Side-chain replacements in an antibody Fv against a DUF2147 protein

The target is a DUF2147 domain-containing protein from Fulvitalea axinellae. Its site combines strand residues, including Y46, Y51, I64, F72 and Y89, with loops carrying E69, D70, Y71 and P91. All structures and binding effects described here come from computation, not measurement.

Target sequence: MRNFLSVFFVLFASVSFAGNPKSKGIAGQWDIKGQNYTAIYQMDAYRGKYYGRLIEYTQAGKTIKGGKEDYFISDVQKSKGGGFIGKFYTPDGKEHKFTLTWKSDTELEAKIDIGGKISVEQWTKRK

Starting Fv: VH: EVQLVESGGGLVQPGGSLRLSCAASGFSLSFLPMSWVRQAPGKGLEWVSVIRGFDRTLYADSVKGRFTISRHNSKNTLYLQMNSLRAEDTAVYYCARGYFGSNVWGQGTTVTVSS VL: DIVMTQSPSFLSASVGDRVTITCRASQGISDSSLAWYQQKPGKAPKLLIYAADILQSGVPSRFSGSGSGTEFTLTISSLQPEDFATYYCQQRDDDGRLTFGQGTKLEIK

Numbering is sequential along each chain. Binder residues are marked heavy or light, and unmarked residues belong to the target.

With heavy F31L in place, the target is predicted to be engaged less well than by the starting design. In CDR-H1, both phenylalanine and leucine rest against target Y46, Y51 and Y71. Since the partners are unchanged, the larger aromatic ring may simply fit this tyrosine cluster better. Heavy R52 also loses its packing against E69, and new contacts elsewhere do not appear to compensate.

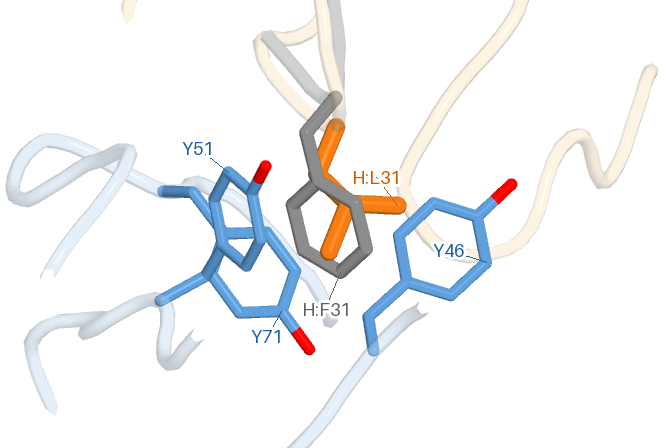
Heavy F31L beside target Y46, Y51 and Y71, with the old side chain gray, the new one orange and target residues blue. Each close-up shows one of several predicted models, with close polar atoms joined by dashes; only those that persist from model to model count as bonds in the text.

The heavy S28M form is predicted to grip the target less tightly. Serine at this CDR-H1 position only grazes Y89 and E95, and the longer methionine does no more. The salt bridge from heavy R52 to target E69 disappears, which may account for the loss.

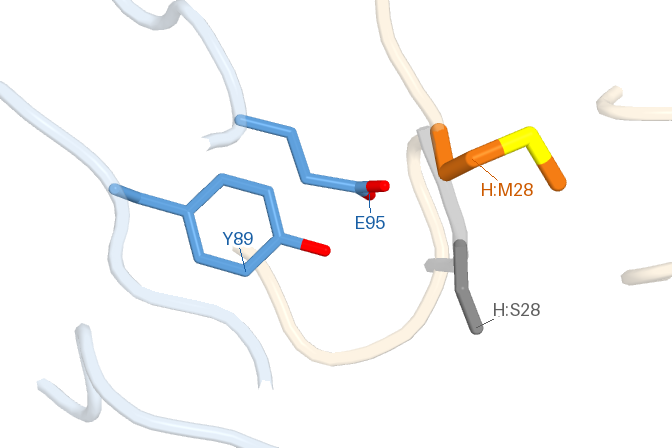
Heavy S28M with target Y89 and E95.

Computed binding, given heavy S28N, stays about level. Where serine makes only glancing contact, asparagine hydrogen-bonds to D75 and its backbone bonds to Y89. Heavy F27 also gains contact with Y89, but heavy F100 loses G66, so the changes may offset one another. The starting sequence remains the working design.

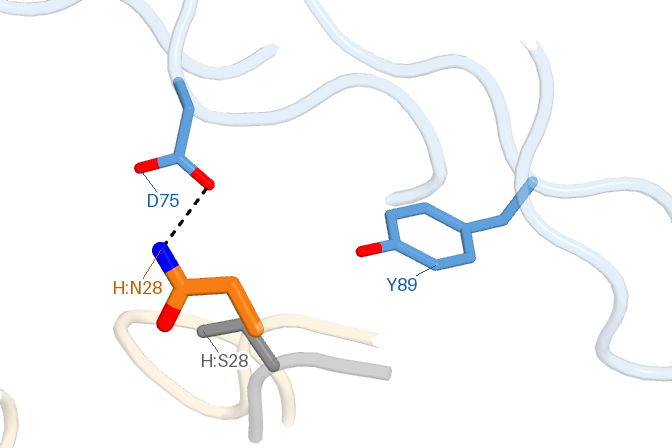
Heavy S28N with target D75 and Y89.

Light S57H is expected to leave the Fv binding about as tightly. Histidine in CDR-L2 lies against D92, which serine scarcely reaches. This added contact seems to be worth little, and serine stays.

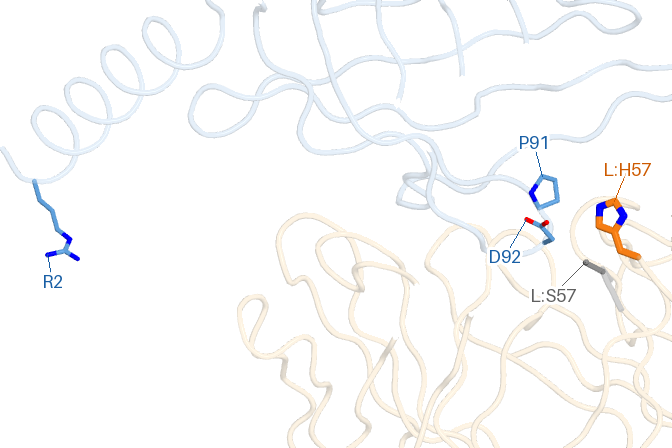
Light S57H with target R2, P91 and D92.

With heavy G98D, the target is engaged about as well as by the working design in the model. Neither residue at this CDR-H3 position holds a steady target contact. The pose shifts and heavy F100 loses I64 and G66, so the contacts do not explain the level result. The candidate is not kept.

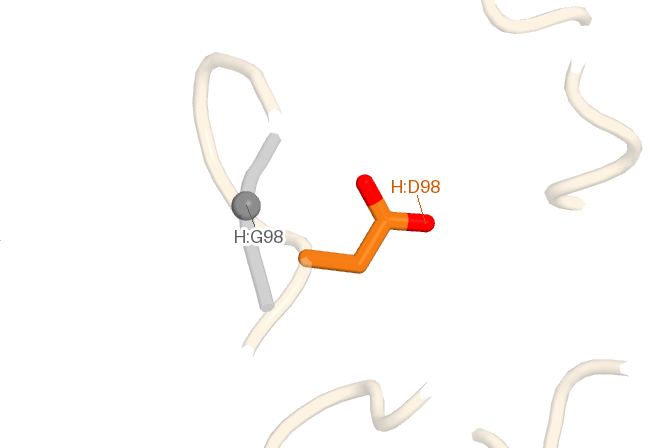
Heavy G98D, with no target residue near enough to be drawn.

The heavy F54Y form is predicted to hold the target more tightly and becomes the working design. Phenylalanine in CDR-H2 touches D44 and Y46, whereas tyrosine keeps only Y46, and heavy F27 now meets Y89. The added hydroxyl may suit these partly polar surroundings, but no hydrogen bond appears for it, and the contacts leave the cause unclear.

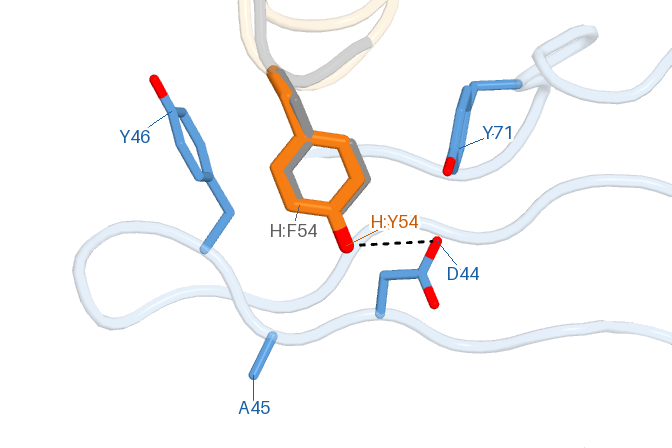
Heavy F54Y with target D44, A45, Y46 and Y71.

Predicted binding holds roughly steady with heavy Y99F. The CDR-H3 ring keeps D70 and F72 while trading contact with P91 for Y89. This suggests that the hydroxyl matters little here, although the working design retains tyrosine.

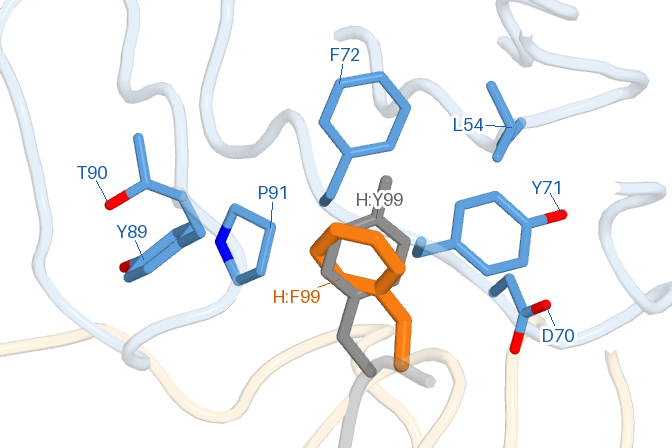
Heavy Y99F among target residues including D70, F72, Y89 and P91.

Heavy G53S is expected to tighten binding and is carried forward alongside heavy F54Y. Glycine in CDR-H2 only brushes E69 and Y71, while serine hydrogen-bonds to E69 through both backbone and side chain and sits against Y71. Nearby, heavy L32 gains contact with S74, heavy P33 meets E69, and heavy D55 bonds to Y46. A small hydrogen-bond donor plausibly anchors the acidic target loop and helps seat its neighbours.

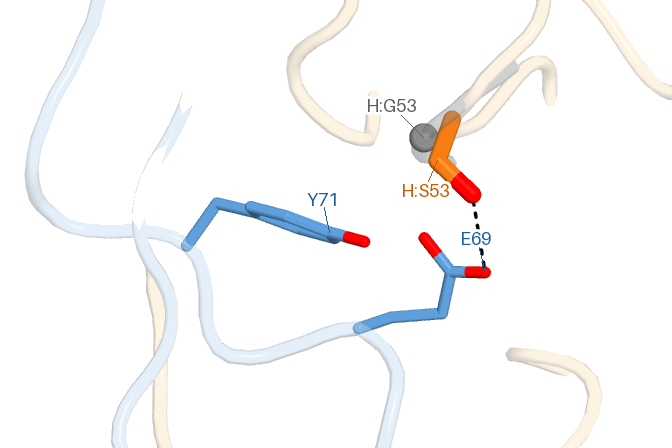
Heavy G53S with target E69 and Y71.

With heavy Y99F made on this updated working design, predicted engagement is again about the same. Both rings contact D70, F72, Y89, T90 and P91, and only tyrosine bonds to the Y89 backbone. Losing that bond has no evident cost, which points to ring packing as the main contribution. Tyrosine stays.

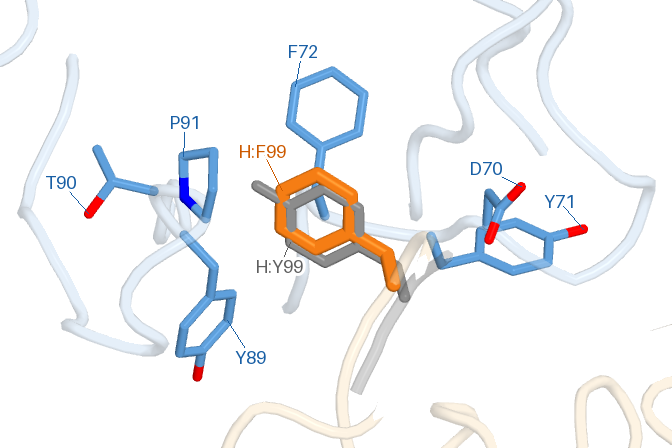
Heavy Y99F with target D70, Y71, F72, Y89, T90 and P91.

The heavy F31R form is predicted to grip the target far less tightly. Phenylalanine nestles among Y46, Y51 and Y71, but the arginine candidate cannot be placed reliably, so its contacts are unknown. Taken with the leucine result, this suggests that the cluster prefers an aromatic ring and tolerates a flexible, charged side chain especially poorly.

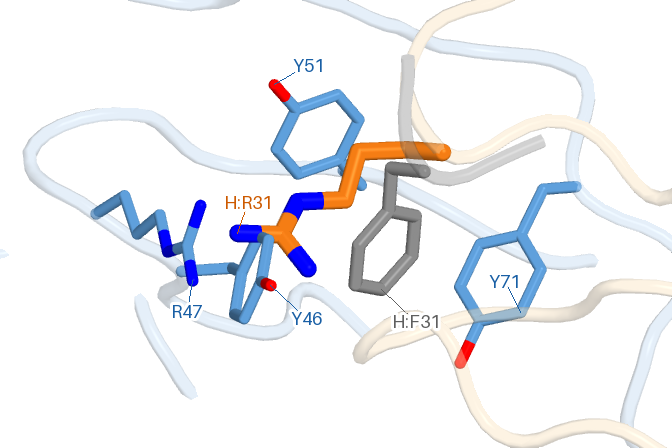
Heavy F31R laid onto the earlier design's pose, with target Y46, R47, Y51 and Y71.

Modelled binding drops with light R92E. Arginine in CDR-L3 forms a salt bridge with D70, and glutamate instead puts a negative charge beside that carboxylate. Exchanging attraction for repulsion is the likely cause, despite a new bond from heavy R97 to the G93 backbone. Arginine is retained.

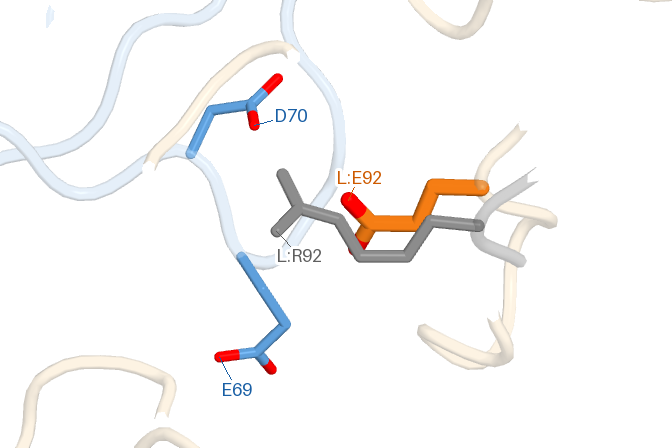
Light R92E with target E69 and D70.

Heavy F100Y is expected to leave the Fv binding less tightly. Phenylalanine in CDR-H3 lies against L54, I64, G66 and D70, with a backbone hydrogen bond to D70. Tyrosine gives up all of these and touches P91 instead, while heavy R97 bonds to the G93 backbone. The hydroxyl may be hard to accommodate beside the nonpolar L54 and I64, displacing the ring. Phenylalanine stays.

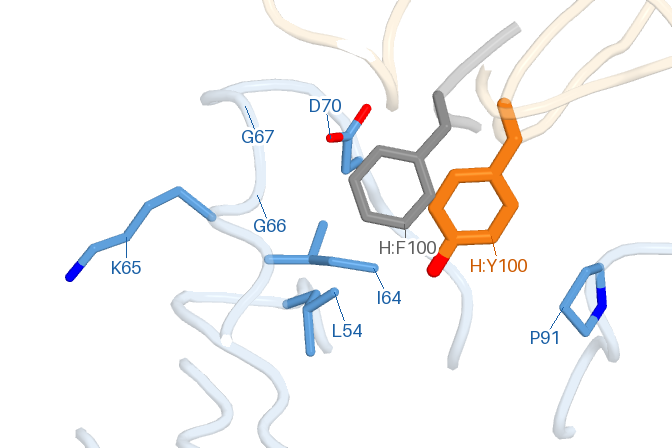
Heavy F100Y among target residues including L54, I64, G66, D70 and P91.

With heavy F27L in place, the target is predicted to be engaged better, and the replacement joins the working design. Leucine in CDR-H1 contacts Y89 just as phenylalanine does. The gains lie elsewhere: heavy S30 packs against Y51, heavy D55 against Y46 and heavy N103 against D92. The smaller side chain may let the surrounding loops settle closer to the target.

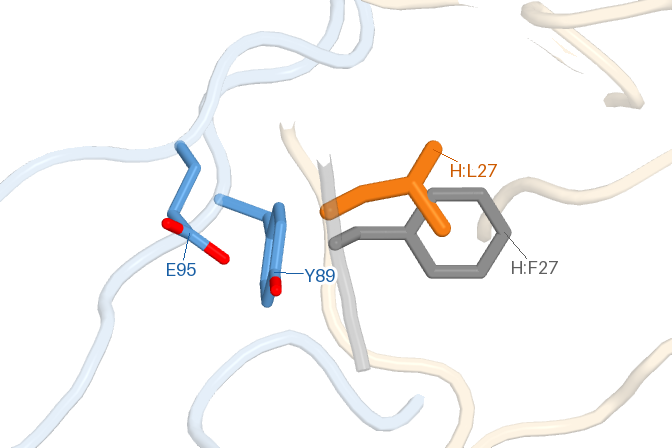
Heavy F27L with target Y89 and E95.

The heavy Y99K form has a weaker predicted grip and is not kept. Tyrosine spans D70, F72, Y89, T90 and P91 and bonds to the Y89 backbone, whereas lysine retains only D70, without a salt bridge. Heavy L32 also loses S74, and heavy F100 and heavy N103 lose their hydrogen bonds to D70 and P91. Since phenylalanine is tolerated, the missing ring is the probable cause.

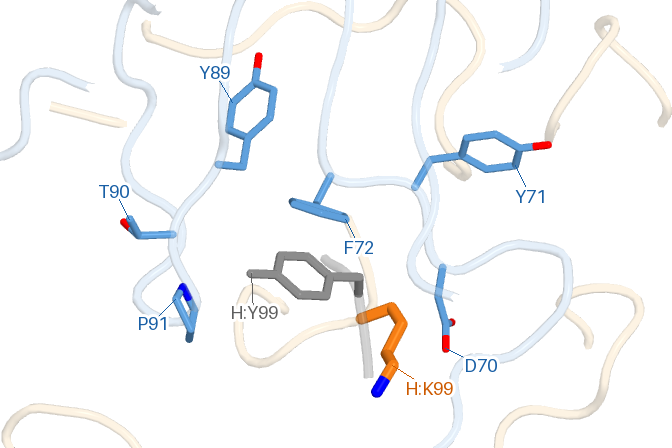
Heavy Y99K with target D70, Y71, F72, Y89, T90 and P91.

The best design overall is heavy F27L + heavy G53S + heavy F54Y. It has a confidently modelled interface and is predicted to bind far better than the starting Fv.

Final Fv: VH: EVQLVESGGGLVQPGGSLRLSCAASGLSLSFLPMSWVRQAPGKGLEWVSVIRSYDRTLYADSVKGRFTISRHNSKNTLYLQMNSLRAEDTAVYYCARGYFGSNVWGQGTTVTVSS VL: DIVMTQSPSFLSASVGDRVTITCRASQGISDSSLAWYQQKPGKAPKLLIYAADILQSGVPSRFSGSGSGTEFTLTISSLQPEDFATYYCQQRDDDGRLTFGQGTKLEIK

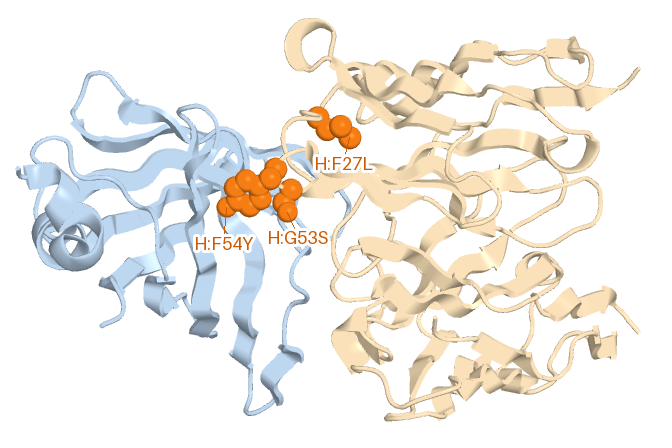
The final complex, with the target pale blue, the binder pale orange and the side chains of heavy F27L + heavy G53S + heavy F54Y as orange spheres.

The predictions favor an interface carried mainly by heavy-chain rings: phenylalanine at heavy 31 against Y46, Y51 and Y71, tyrosine or phenylalanine at heavy 99 beside F72 and Y89, and phenylalanine at heavy 100 against L54 and I64. Around these, they prefer leucine to phenylalanine at heavy 27 and tyrosine to phenylalanine at heavy 54. The acidic target loop is best met by donors and positive charge, with serine at heavy 53 bonding to E69 and arginine at light 92 pairing with D70.

They disfavor leucine or arginine at heavy 31, lysine at heavy 99, a ring hydroxyl at heavy 100, methionine at heavy 28 and a negative charge at light 92. Extra contacts from asparagine at heavy 28 or histidine at light 57 bring no clear predicted gain.